# Editing a nanobody against toxin RelE

The target is toxin RelE from Clostridia.

Target sequence: MRWTVKWFPEAVDNLENLDKSERKKVLKAALKLETDPLRYGKPLGEKLGLDLVGLRKINIQRYRLIYLPKEETVFVAVVAVGKREGLRVYKTAAKRIAEYRELTNNELKKLAGLLK

Starting nanobody, numbered sequentially along its chain: EVQLVESGGGLVQPGGSLRLSCAASGFTFIVFSMSWVRQAPGKGLEWVATISGRGGSTYYVDSVKGRFTISRDNAKKSLYLQMNSLRAEDTAVYYCARTLLSGPDSSGLEDIDHRGQGTLVTVSS

Computed backbone of the complex, before any changes:
């Protein structure tokens, strides 16, 4: 089963701000989300009052790729890319995804058509 | 499922112009650098040009600088090569290619993970 991978516009901005060697490593990791996003990477949960349930991460050296897989619609949204410096990247991801979590599956399909 | 489909090749006289197009599908276009590469008859692949994902950086092989312009339209998921002042040595099959890496200068052939079927450009008097 091949998953459709979409990116939040802010996550594309995060990717573009990485140096070229780090961008390549992040892109290689993101390509793996097309095949097994529920087994590749690690689930996130509650972290210091942040509600990250449903989100997952991939560790890329000191960087983290934060993504949301939606099994019913077979797509993955890449939410954030950032250095692991305390909880900063996780706070960023929680903020970006806050409205997204309350969407119905139909609204998610419409929104997925607008993501990158 | 990655598809890259080139078009716009043809026969043109020296000094003429052509615009090549590439339609991309099956991946998030804006996050990848894209390249044009070419293969002249009886020769190996030659890198021609690369453009960064958002289009902010472009790179060219020396033999085409000032004559060729690479561009992209991320809303249409399309890559273009405007070729002006064409010469006989530009005769080749031109391929649209997706690349995993763009260095600060030029992209080599090693980081290309997909390319299309190609479009033939013939420059002949």
């Amino acid at each position: 089963m091949r998953w459709t991978v979409k990116w939040f516009p802010e996550a594309v901005d995060n990717l573009e701000n990485l140096d070229k060697s780090e961008r390549k490593k992040v892109l290689k990791a993101a390509l793996k989300l097309e095949t097994d996003p529920l087994r590749y990477g690690k689930p996130l949960g509650e972290k210091l009052g942040l509600d990250l349930v449903g989100l997952r991460k991939i560790n890329i050296q000191r960087y983290r790729l934060i993504y949301l897989p939606k099994e019913e619609t077979v797509f993955v949204a890449v939410v954030a890319v950032g250095k692991r410096e305390g909880l900063r990247v996780y706070k960023t991801a929680a903020k970006r995804i806050a409205e997204y979590r309350e969407l119905t599956n139909n609204e998610l399909k419409k929104l997925a058509g607008l993501l990158k | 499922e990655v598809q890259l489909v080139e078009s716009g090749g043809g026969l043109v006289q020296p000094g003429g112009s052509l615009r090549l197009s590439c339609a991309a599908s099956g991946f998030t276009f804006i996050v990848f650098s894209m390249s044009w590469v070419r293969q002249a008859p009886g020769k190996g692949l030659e890198w021609v040009a690369t453009i960064s994902g958002r289009g902010g950086s472009t790179y060219y092989v020396d033999s085409v600088k000032g004559r060729f312009t690479i561009s992209r339209d991320n809303a249409k998921k399309s890559l273009y090569l405007q070729m002006n002042s064409l010469r006989a040595e530009d005769t080749a099959v031109y391929y649209c290619a997706r690349t995993l890496l763009s260095g600060p200068d030029s992209s080599g052939l090693e980081d290309i993970d997909h390319r299309g079927q190609g479009t033939l450009v013939t420059v002949s008097s």

All structures and outcomes here are computed predictions, and none has been confirmed by experiment.

## Trial 1: L100I, L101D and G108P

What happens when the binder's CDR3 loop takes L100I, L101D and G108P together?

Result: Predicted binding is weaker, so the starting design remains the parent sequence. In it, binder Leu100 rests against target Lys28, binder Leu101 lies along target Lys20 and Lys24, and binder Gly108 has no lasting contact. The variant cannot be placed reliably on the target, and no single edit can be blamed.

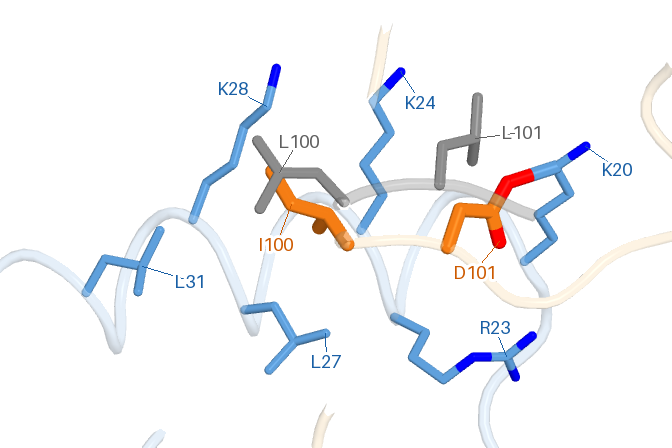
L100I and L101D near target Lys20, Lys24 and Lys28, with old side chains gray, new ones orange and target residues blue. Only one of the repeated predictions is pictured each time, with dashes for its possible hydrogen bonds; only those that persist from model to model count as bonds in the text.

## Trial 2: T28E and V31Y

How does the binder fare with T28E and V31Y in CDR1?

Result: The calculation disfavors the pair, which is dropped. Binder Thr28 hydrogen-bonds to the backbone of target Val5 and touches target Trp7 and Lys116. Binder Val31 sits among the target's hydrophobic Trp7, Val12, Leu15 and Leu27. Tyrosine may be too large there, but the variant has no dependable pose, and the glutamate could also be responsible.

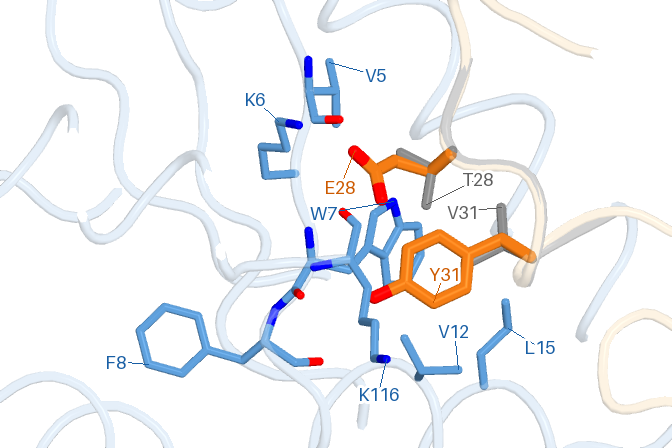
V31Y and T28E, laid onto the earlier design's pose, near target Val5, Trp7, Val12 and Leu15.

## Trial 3: G26L, L101D and S102Y

What if G26L in CDR1 accompanies L101D and S102Y in CDR3?

Result: Predicted binding is stronger, and this becomes the parent sequence. Where leucine offered only nonpolar contact, binder Asp101 forms a salt bridge with target Lys24. Binder Ser102 only grazed target Lys20 and Arg23, whereas tyrosine makes a backbone hydrogen bond with the lysine and a hydrogen bond with the arginine. Binder position 26 has no lasting contact either way. Polar partners plausibly suit this basic helix, though the credit belongs to the whole set.

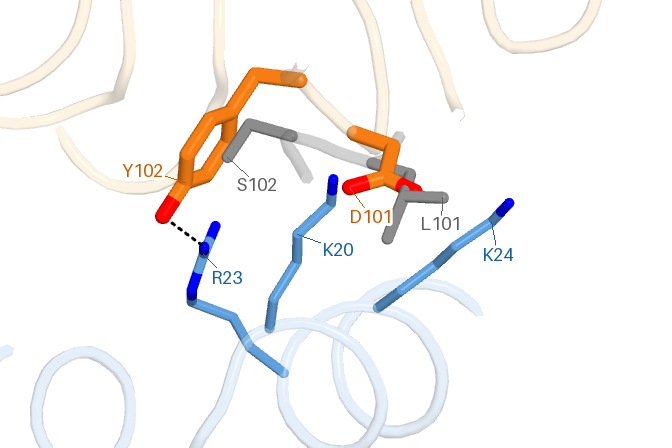
L101D and S102Y beside target Lys20, Arg23 and Lys24.

## Trial 4: R98F

What does R98F do at the base of CDR3?

Result: The variant is far less likely to bind, by the model, and the arginine stays. Binder Arg98 forms a salt bridge with target Glu34, which phenylalanine cannot do. No reliable pose emerges, suggesting that this charge pair helps anchor the binder.

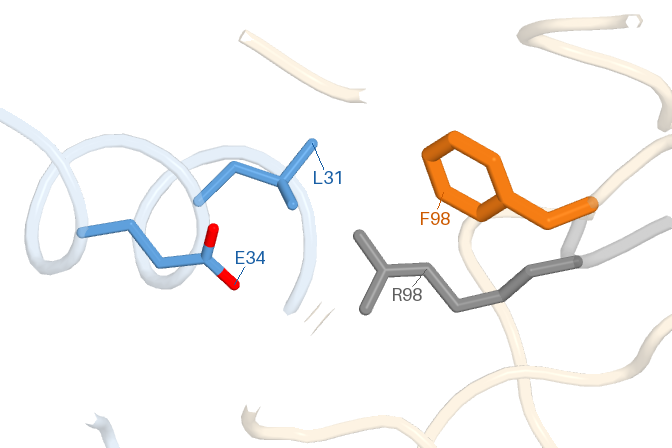
R98F beside target Leu31 and Glu34.

## Trial 5: L100F and D101R

How does CDR3 respond to the larger side chains of L100F and D101R?

Result: Predicted binding is greatly reduced, and neither edit is kept. Binder Leu100 nestles against target Leu27, Lys28 and Leu31, while binder Asp101 pairs with target Lys24. Arginine would put positive charge beside that lysine, and phenylalanine might crowd the helix. Both explanations are inferences, since the variant's placement is uncertain.

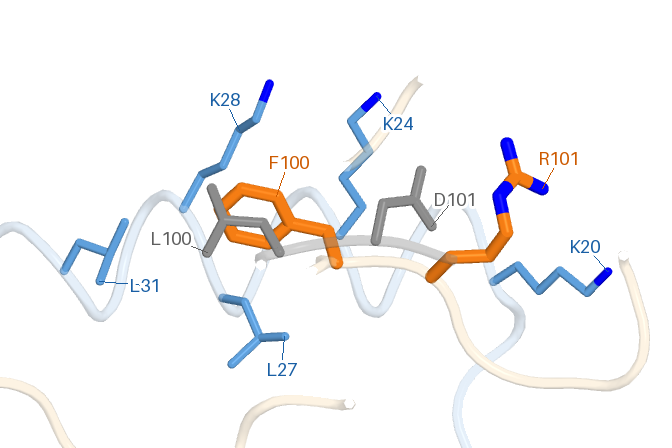
L100F and D101R near target Lys20, Lys24, Leu27, Lys28 and Leu31.

## Trial 6: G53N

What follows when G53N gives a CDR2 glycine a side chain?

Result: The edit is predicted to improve binding and joins the parent sequence. Binder Gly53 had no persistent contact, but asparagine hydrogen-bonds to target Glu16. An amide is a good donor to a carboxylate, and this gain appears to outweigh the lost contact between binder Val31 and target Val12.

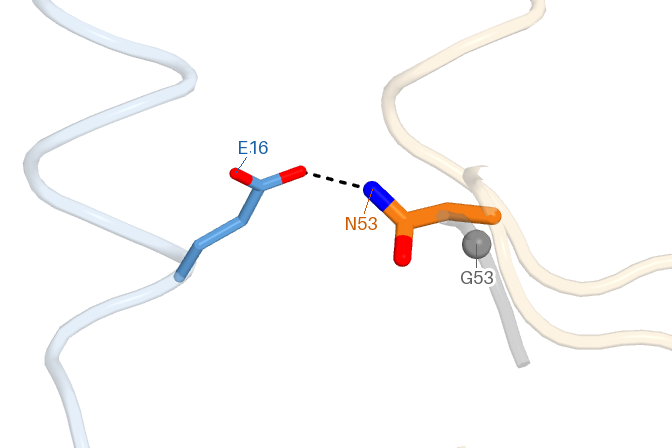
G53N beside target Glu16.

## Trial 7: I30L, S33A and S107N

What comes of I30L and S33A in CDR1, with S107N in CDR3?

Result: Predicted binding is essentially unchanged, and the parent sequence stands. Binder Ile30 only brushes target Val12, while leucine settles against both it and target Lys116, to no evident net benefit. Binder positions 33 and 107 make no sustained contact before or after.

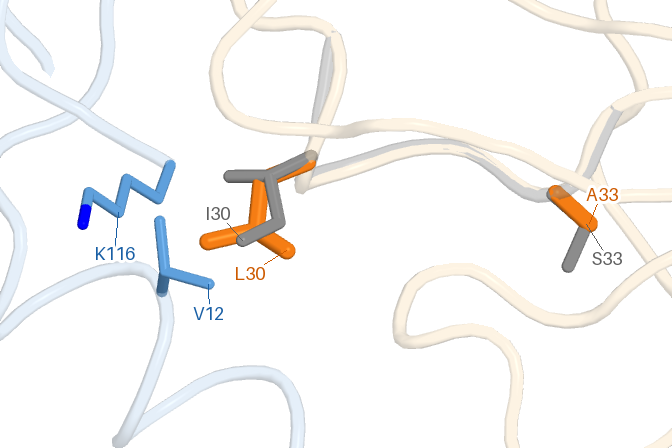
I30L and S33A, with target Val12 and Lys116.

## Trial 8: I30L

And what does I30L do alone?

Result: The calculation has no clear preference, so the edit is not adopted. Here the binder's leucine skims target Val12 just as isoleucine does. The two isomers seem interchangeable in this setting.

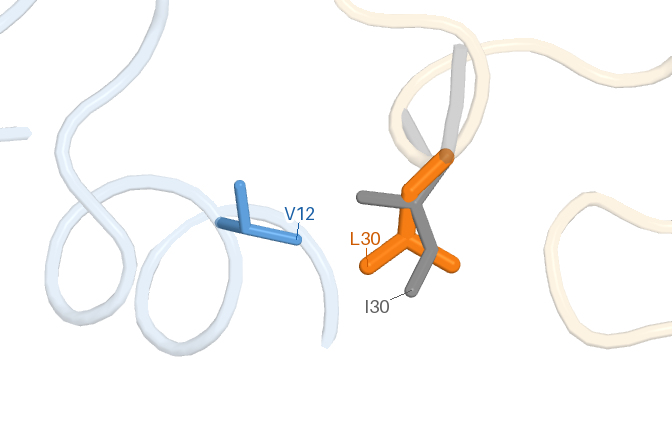
I30L beside target Val12.

## Trial 9: F27R, N53L and R54Q

What is the effect of F27R in CDR1 with N53L and R54Q in CDR2?

Result: Predicted binding is much weaker, and the set is discarded. In the parent sequence, binder Asn53 hydrogen-bonds to target Glu16, and binder Arg54 forms salt bridges with target Asp13 and Glu16. Leucine's side chain cannot donate that bond, and glutamine lacks the charge, so the acidic patch probably loses its partners. Replacing binder Phe27, which lightly touches target Val5 and Lys6, might also disturb CDR1. No trustworthy pose is available to separate these causes.

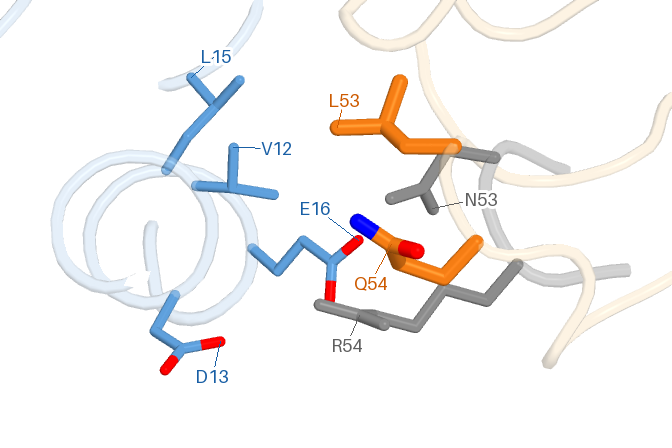
R54Q and N53L near target Val12, Asp13, Leu15 and Glu16.

## Trial 10: I30L, T99S and L100I

What happens when I30L is combined with T99S and L100I in CDR3?

Result: The calculation favors the combination, and all three edits carry forward. Binder Leu100 touched target Lys28 and Leu31, and isoleucine extends that contact to target Lys24 and Leu27. Binder Leu30 meets target Val12 more fully, while binder position 99 has no regular partner either way. Isoleucine's branching may fit this helix better, but L100I is not tested alone and also appeared in the disfavored first trial.

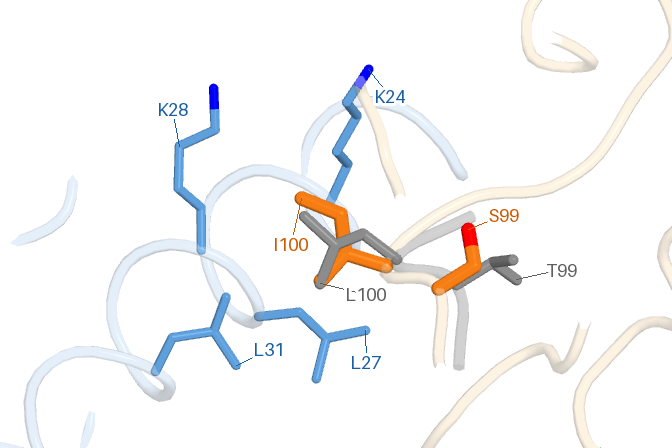
L100I and T99S, with target Lys24, Leu27, Lys28 and Leu31.

## Trial 11: T28E

How does T28E behave in CDR1 without V31Y?

Result: It is predicted to impair binding, so threonine stays. Like binder Thr28, glutamate touches target Trp7 and hydrogen-bonds to its backbone, and it also reaches target Lys6. Elsewhere, however, binder Asp101 loses its salt bridge with target Lys24. The longer side chain may shift the binder enough to cost a distant interaction.

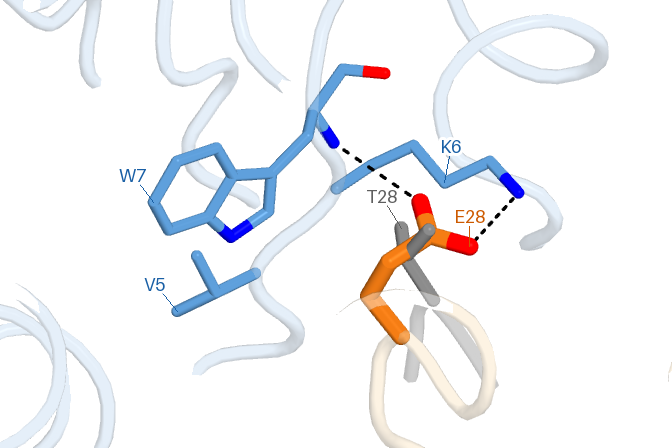
T28E beside target Val5, Lys6 and Trp7.

## Trial 12: T28W, D101E and G103Y

What if T28W in CDR1 comes with D101E and G103Y in CDR3?

Result: The set is strongly disfavored by the calculation and left behind. Binder Trp28 spreads over target Lys6, Trp7, Leu115 and Lys116 but lacks threonine's hydrogen bond to the target backbone. Binder Glu101 still touches target Lys24 but loses aspartate's salt bridges to it and to target Lys20. Binder Tyr103 leans on that Lys20, which glycine scarcely reached, while binder Tyr102 loses its backbone hydrogen bond there.

Binder Val31 and Lys77 gain contacts too, but the added contact apparently cannot replace the lost polar interactions.

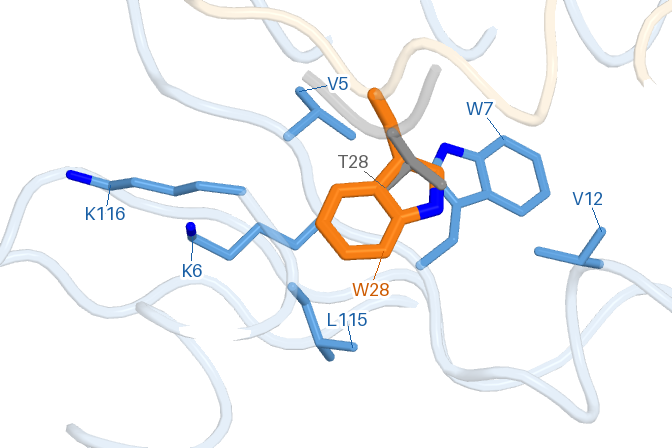
T28W near target Lys6, Trp7, Leu115 and Lys116.

## Trial 13: S33A and G108P

What do S33A in CDR1 and G108P in CDR3 do together?

Result: The variant is more likely to bind, by the model, and becomes the parent sequence. Neither position holds a steady contact before or after. Binder Tyr102 now lies against target Arg23 but loses its backbone hydrogen bond with target Lys20, and binder Asp101 no longer rests on target Lys24. These contacts do not explain the gain, though proline may stiffen the loop.

Every edit from the first trial is now in the parent sequence, which suggests that an edit's value depends on its surroundings.

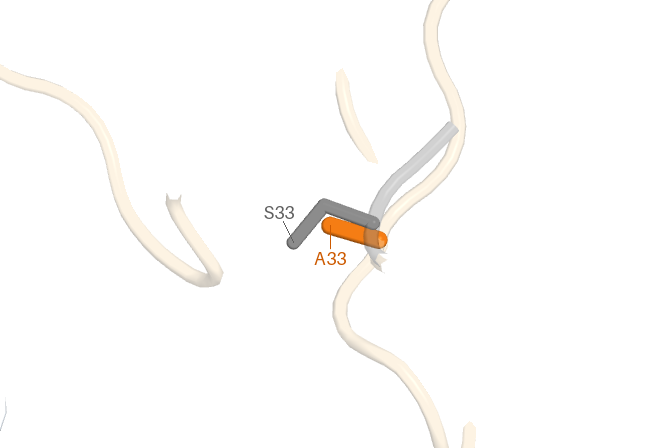
S33A, with no target residue close enough to be drawn.

## Trial 14: R98Y

What does R98Y, a ring bearing a hydroxyl, do at the base of CDR3?

Result: Predicted binding is sharply reduced, and arginine is retained. Tyrosine cannot reproduce the salt bridge from binder Arg98 to target Glu34, and no convincing pose is found. Both aromatic replacements fare alike, pointing to a need for arginine's charge or its flexible shape.

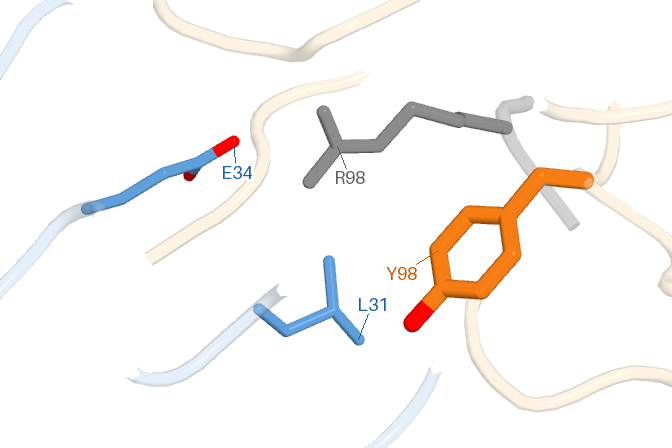
R98Y beside target Leu31 and Glu34.

## Trial 15: F27Y, N53D and D101N

How does the binder fare with F27Y, N53D and D101N, one edit in each CDR?

Result: Predicted binding is far weaker, and the parent sequence is kept. Binder Asp53 gains a salt bridge with target Arg23 but sets a negative charge beside target Glu16, asparagine's former partner. Binder Asn101 touches target Lys24 but lacks aspartate's salt bridge with target Lys20. In CDR1, binder Tyr27 loses phenylalanine's faint contacts, and binder Thr28 and Leu30 part from target Trp7 and Val12, respectively. Poorer charge matching is a plausible cause, though no edit is isolated.

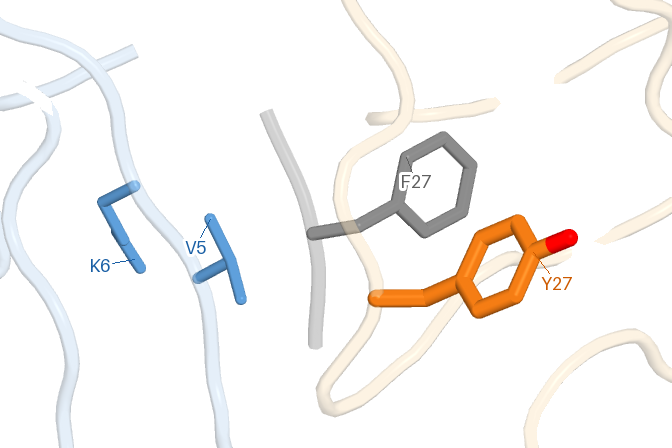
F27Y near target Val5 and Lys6.

## What this target wants from a binder

The best design comes from trial 13 and carries G26L, I30L, S33A, G53N, T99S, L100I, L101D, S102Y and G108P. Its predicted binding is far stronger than the starting design's, and its interface is modelled with confidence.

Final sequence: EVQLVESGGGLVQPGGSLRLSCAASLFTFLVFAMSWVRQAPGKGLEWVATISNRGGSTYYVDSVKGRFTISRDNAKKSLYLQMNSLRAEDTAVYYCARSIDYGPDSSPLEDIDHRGQGTLVTVSS

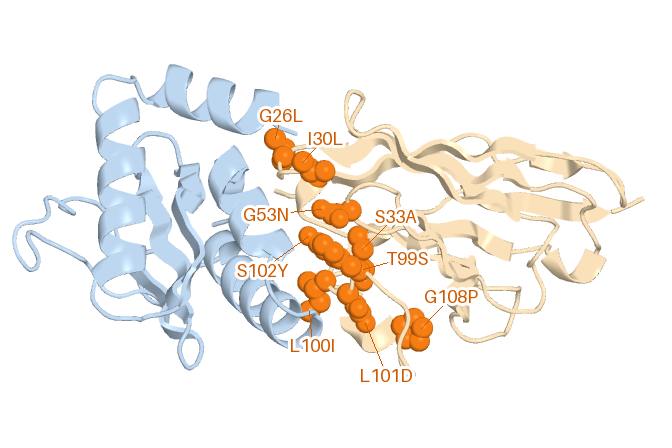
The whole final complex, with the target pale blue, the binder pale orange and side chains that differ from the start as orange spheres.

The predictions favor a binder that complements each charged patch. Binder Arg98 opposite target Glu34 has the clearest support. Target Glu16 is served by a neutral hydrogen-bond donor, binder Asn53, and a positive charge, binder Arg54. Along the basic helix, binder Asp101 and Asp111 pair with target Lys20 and Lys24, and binder Tyr102 lies against target Arg23.

Between these patches, the predictions favor a close hydrophobic fit. Binder Leu30 and Val31 meet target Val12 and Trp7, while binder Phe32 and Ile100 cover target Leu27 and Leu31. The small, polar binder Thr28 bonds to the backbone of target Trp7.

The calculation disfavors aromatic residues at binder position 98 and glutamate at 28. With less certainty, because the edits came in groups, it also argues against bulky rings at binder positions 28, 31 and 100, leucine or aspartate at 53, loss of the charge at 54, and replacement of the aspartate at 101.